# Fitting a helical minibinder to a cyclic nucleotide-binding domain

The chemical problem at this site was to cover exposed aromatic and aliphatic side chains while accommodating the charged groups and backbone hydrogen-bonding partners beside them. The target was a cyclic nucleotide-binding domain-containing protein from Bacteroidales, and the binder was a 67-residue minibinder with two helices joined by an acidic loop. All structures and outcomes here came from computational prediction, not laboratory measurement.

Target sequence: MEAFIEKFRKKYRIPATDLQLLIDCMQEIHFKKKEIIVGEGEKNTNLYLIKQGIWRGHYLKDGVDTTIWFASAGEAAFSVWGYADNSASPISIEVCCDSLAYCISGQDLNTLYSSSIELANLGRKLMEQQLLSTENWLISSGSPRAQERYLTLIRDTPELLKYVPQKHIASYLWITPQSLSRIRAKIKC

Starting binder: MKDKNKRDLMMAFLAAMLIRYKRAEEILEYIEASGDEDDDFDPELMRSHIKFMEEQIEEMEKKLKKS

Each variant was made from the working design, meaning the best binder up to that point. Substitutions always refer to the binder, and target residues are identified as such.

## The helix faces and the connecting loop

The first variant, M10I, changed a helix 1 methionine that lay against target A84 and D85. It scored below the starting design. Isoleucine kept both neighbors and reached target V80, while the distant loop rearranged and binder D39 lost its bonds to target S179 and R182. A β-branched residue may have suited the helix less well, but the local contacts did not explain the drop.

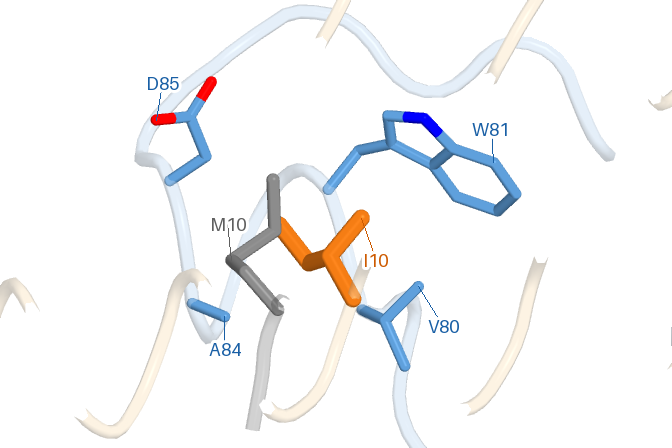
M10I beside target V80, W81, A84 and D85, with the old side chain gray, the new one orange and target residues blue. The close-ups each come from a single predicted structure, whose polar contacts are dashed; a bond that most other predictions lack is treated as absent in the text.

In helix 2, S48I replaced a serine that only grazed target Y59, K61 and V64. This variant scored above the start and became the working design. Isoleucine settled against target K61 and V64, probably because its larger nonpolar side chain could reach both the valine and the hydrocarbon stem of the lysine.

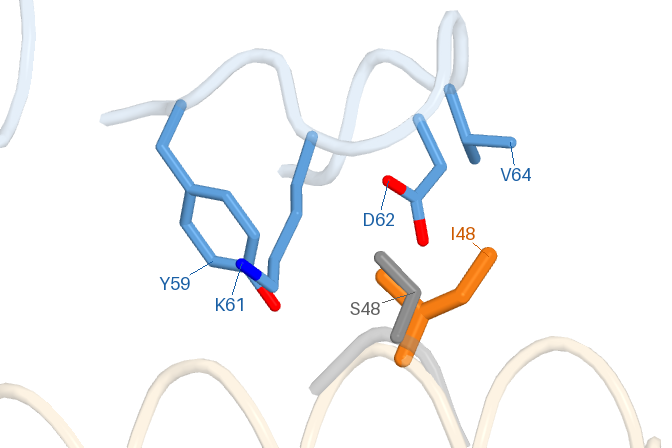
S48I with target Y59, K61, D62 and V64.

D42T altered a loop residue that made a backbone-to-backbone hydrogen bond with target W174 and touched target I175 and T176. The result scored below the working design. Threonine lost the hydrogen bond and kept only a faint contact with target T176. Branching close to the main chain may have disfavored the loop shape that the bond required.

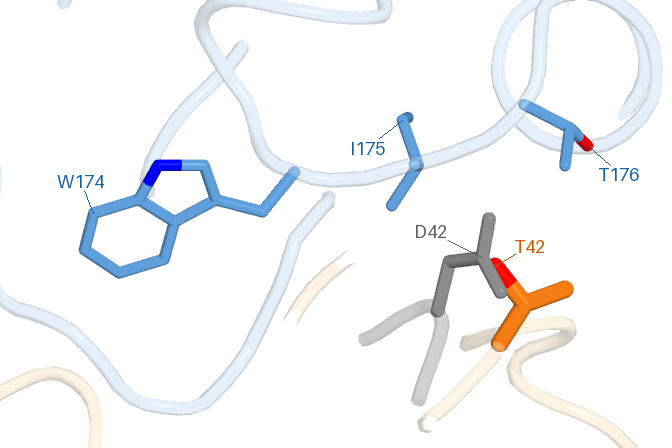
D42T near target W174, I175 and T176.

The next variant combined A24D, L45M, I48G and M53L. Binder A24 had touched target W174, L45 had met target T66, S171 and W174, and I48 had covered target K61 and V64, while M53 had no steady partner. Together they scored below the working design. Aspartate lost the tryptophan contact, methionine retained target S171 and W174, glycine barely reached the target, and L53 stayed out of contact. Removing the helpful isoleucine was a plausible cost, although it was not tested alone.

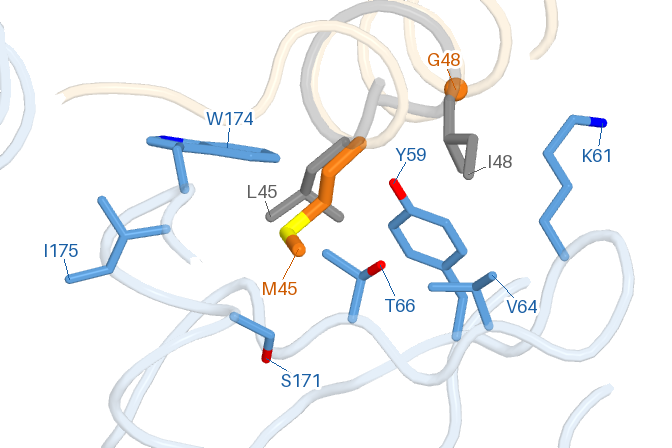
L45M and I48G among target K61, V64, T66, S171 and W174.

M10I then returned alongside R23L, A24V and D39E. In the working design, M10 touched target V80 and A84, R23 hydrogen-bonded to the backbone of target G142, A24 met target W174, and D39 paired with target R182. This combination scored far below the working design. L23 had no steady partner, whereas I10, V24 and E39 preserved or extended the old contacts. Losing the arginine's hydrogen bond may have mattered, but M10I had already been unfavorable alone.

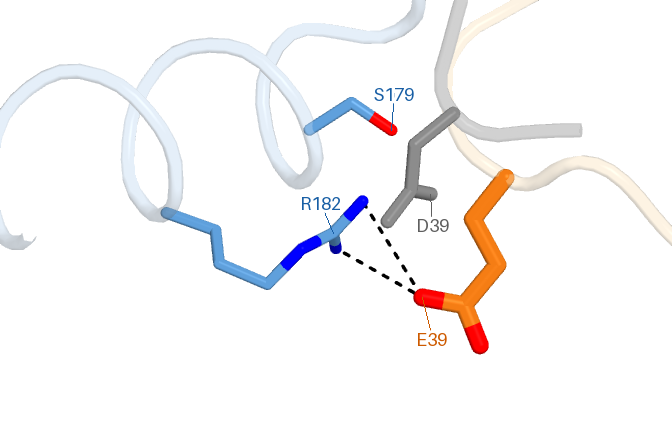
D39E with target S179 and R182.

## Aromatic contacts across the interface

R23A, F41D, F52V and Q56Y came as a set. Besides the bond from R23 to target G142, the old contacts ran from F41 to target P144, R149 and W174, from F52 to target Y59 and P90, and from Q56 to target W81 and P90. The variant scored far below the working design, and the binder shifted position. A23 lost contact, D41 formed a salt bridge with target R145, V52 touched target Y59, K61 and V64, and Y56 gained neighbors and a hydrogen bond to target W81. The new interactions probably could not replace the surface buried by the phenylalanines, though no single cause was isolated.

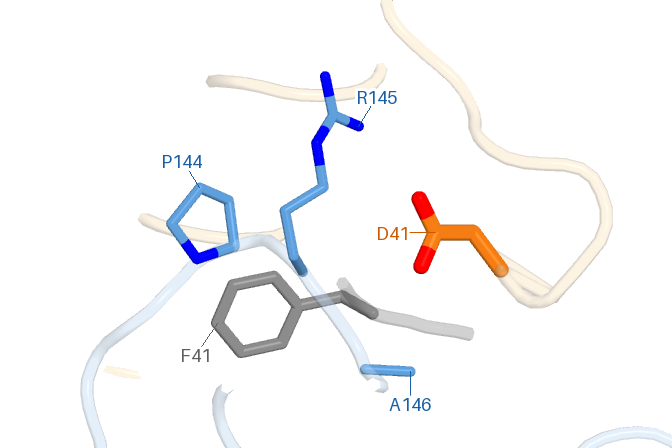
F41D near target P144, R145 and A146, with the old binder laid onto the new pose.

Another set comprised F13L, A16W, R20L and K63H. Binder F13 had rested on target V80 and W81, A16 on target T134, and R20 on target W137 and L138, while K63 bonded to target D85 and S87. It scored far below the working design. L13 lost target W81, and H63 traded the salt bridge to target D85 for a hydrogen bond. W16 reached target L131, E135 and L138, and L20 added target W174. Extra contacts did not ensure a better fit, and the bulky tryptophan may have crowded helix 1.

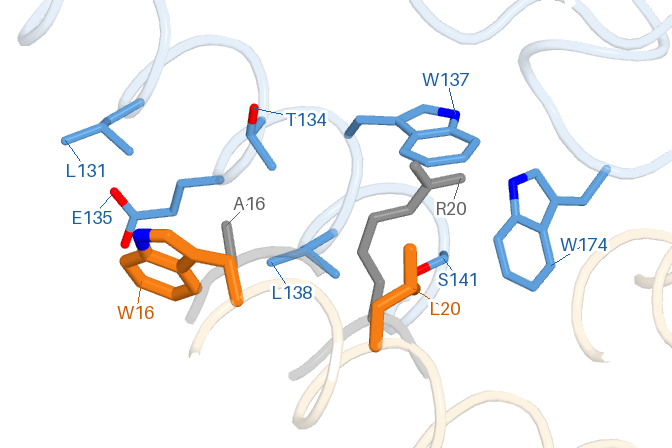
R20L and A16W with target L131, E135, W137, L138 and W174.

M1L, L9V, D42Y and H49F were tried together. M1 had only brushed target A84, L9 had touched target F78, Y83 and M127, D42 had held the backbone bond to target W174, and H49 had contacted target Y59 and W174, hydrogen-bonding to the tyrosine. Scoring above the working design, this variant replaced it, so all four substitutions were carried forward with S48I.

L1 had no steady contact, and V9 met target F78, M127 and L131. Y42 preserved the backbone bond that threonine had lost, and F49 kept both aromatic neighbors without the hydrogen bond. Binder N5 and D8 also gained contacts with target M127 and L131, respectively. The smaller valine may have let helix 1 settle differently, and phenylalanine may have suited its aromatic surroundings, but the gain belonged to the group.

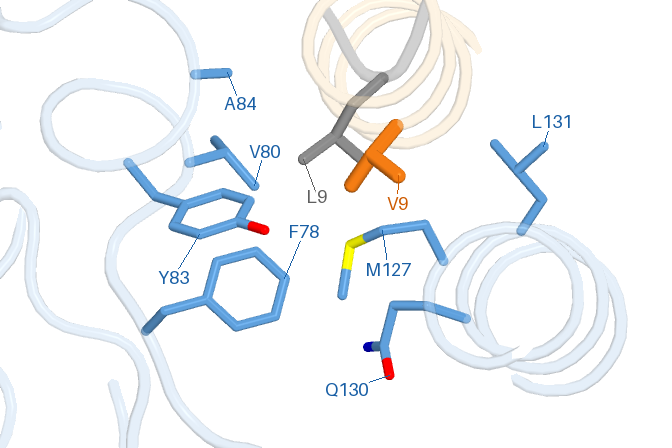
L9V among target F78, Y83, M127 and L131.

## The charged rim and the N-terminus

E55R reversed the charge of a helix 2 glutamate that lay along target K61 and formed a salt bridge with it. The reversal scored below the working design. Arginine found no steady partner, as might be expected when an attractive pair becomes two positive charges.

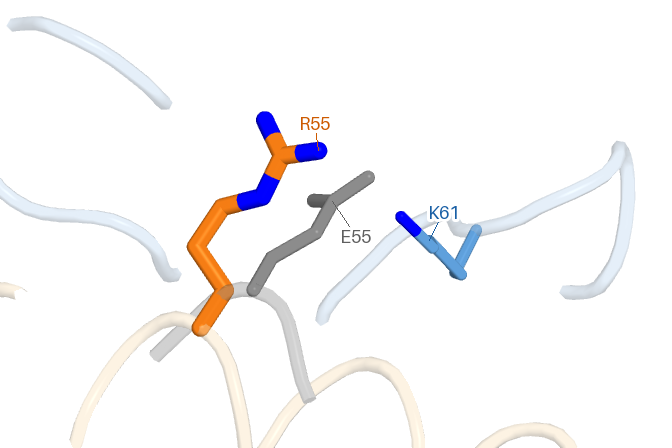
E55R beside target K61.

L1A shortened the binder's first residue, which had no steady contact with the target. This variant scored below the working design. Alanine made no steady contact either, yet the binder shifted, and V9 left target F78 and met target Y83 and A84. Contacts at position 1 offered no explanation.

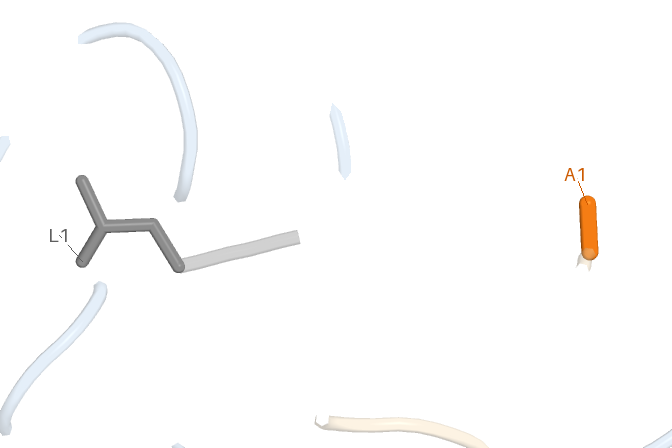
L1A, with the old binder laid onto the new pose and no target residue close enough to draw.

## Around the target's tryptophans

V9R, R20Y, L45I and F49I spanned both helices. V9 had occupied the patch of target F78, M127 and L131, and R20 had lain across target W137, L138 and W174 while hydrogen-bonding to target S141. L45 and F49 had also flanked target W174, touching target S171 and Y59, respectively. The set scored far below the working design. The binder could not be placed reliably, so no new contacts could be read. Putting a charge on a nonpolar patch and reshaping the tryptophan's surroundings were both plausible causes.

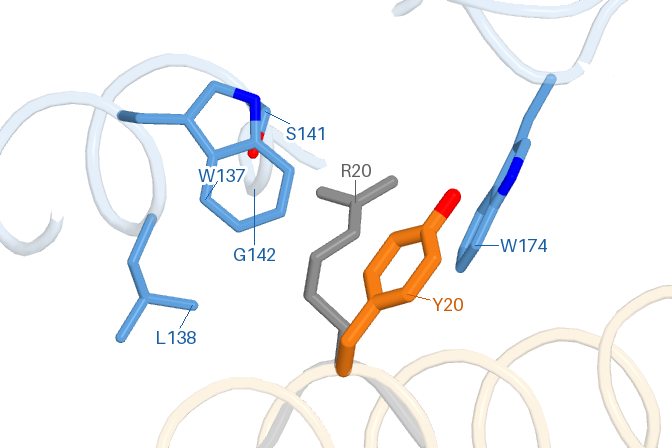
R20Y near target W137, L138, S141 and W174, with the variant laid onto the earlier design's pose.

Q56M exchanged a glutamine touching target P90 for a nonpolar residue of similar length. It scored about level with the working design and was not kept. Methionine contacted target W81 instead, which suggested a roughly even trade of one neighbor for another.

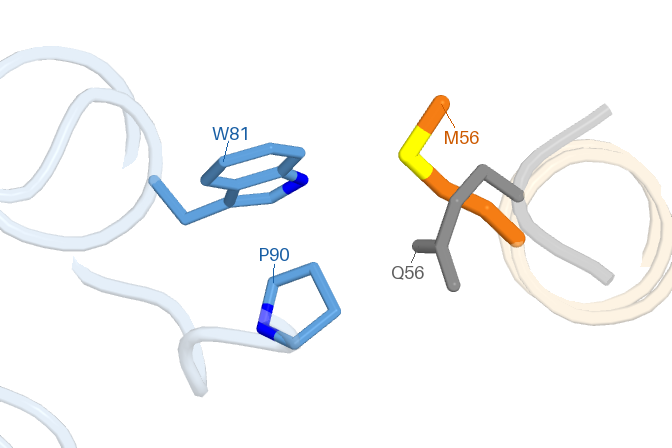
Q56M with target W81 and P90.

A16K changed an alanine that sat against target W137 and L138. On its own, this substitution scored far below the working design, and the prediction gave no trustworthy placement. A long, charged side chain probably fitted poorly where the helices approached closely. The earlier set containing A16W was also consistent with limited room here.

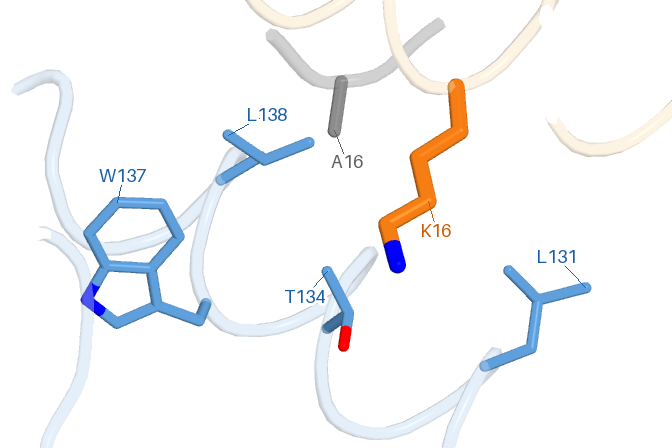
A16K with target L131, T134, W137 and L138.

A12M, D40E, F41V and F52M were combined next. A12 had skimmed target L131 and T134, while D40 had a salt bridge to target R145 and hydrogen bonds to target A146 and R149. F41 had touched target P144, R149 and W174, and F52 had covered target Y59, P90 and I91. The combination scored far below the working design. In a shifted pose, M12 reached target L131, but E40 and V41 scarcely met the target, and M52 kept only target Y59. The loosened loop was a likely contributor, though its effect could not be separated from the helix changes.

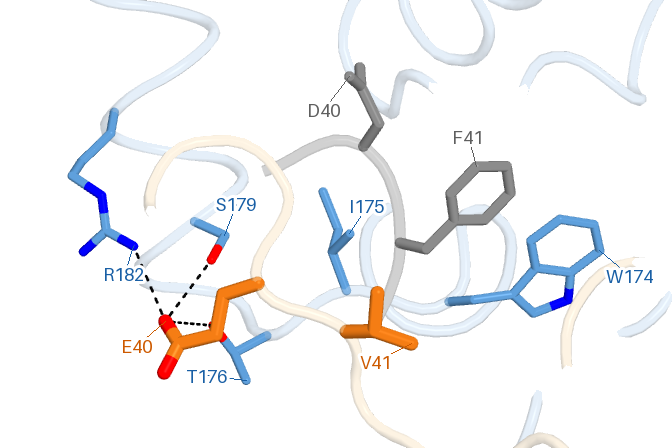
D40E and F41V near target W174, I175 and S179, with the old binder laid onto the new pose.

L45K replaced a leucine nestled against target S171 and W174. The lysine variant scored far below the working design. It kept target S171 but lost the tryptophan, and the binder shifted, shedding contacts near the start of helix 1. Leucine's compact nonpolar surface probably covered the indole ring better than a flexible, charged chain could.

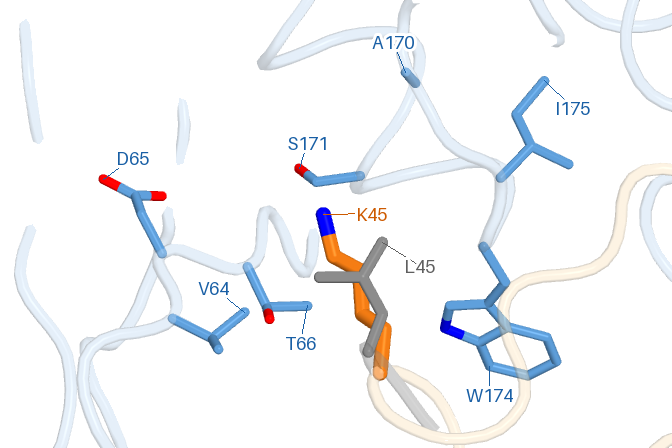
L45K among target T66, S171, W174 and I175.

## What this target wants from a binder

The best design overall carried M1L, L9V, D42Y, S48I and H49F. It scored far above the start and had a confidently predicted interface.

Final binder: LKDKNKRDVMMAFLAAMLIRYKRAEEILEYIEASGDEDDDFYPELMRIFIKFMEEQIEEMEKKLKKS

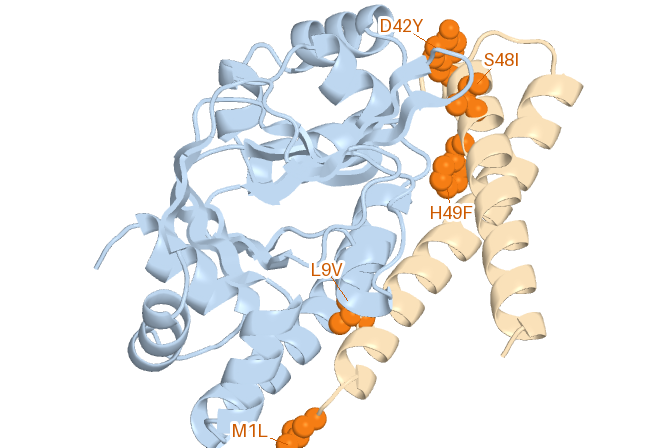
The whole final complex, with the target pale blue, the binder pale orange and the side chains that differ from the start as orange spheres.

The predictions favored a largely nonpolar enclosure around target W174, supplied by binder A24, F41, L45, M46 and F49, with R20 alongside. On helix 1, they favored hydrophobic residues at 9, 10 and 13 and a small one at 16. On helix 2, they favored isoleucine at 48 against target K61 and V64 and an acid at 55 opposite that lysine, with F52 covering target Y59 and P90. Position 56 accepted either glutamine or methionine. The preferred loop kept the polar bonds of D40 and the backbone bond from position 42, which aspartate and tyrosine both supported.

The predictions disfavored lysine at 16 or 45, arginine at 55, isoleucine at 10, threonine at 42 and, for no evident reason, alanine at 1. They also favored leaving F13, R20, D40, F41 and F52 in place, although that evidence came only from combined substitutions.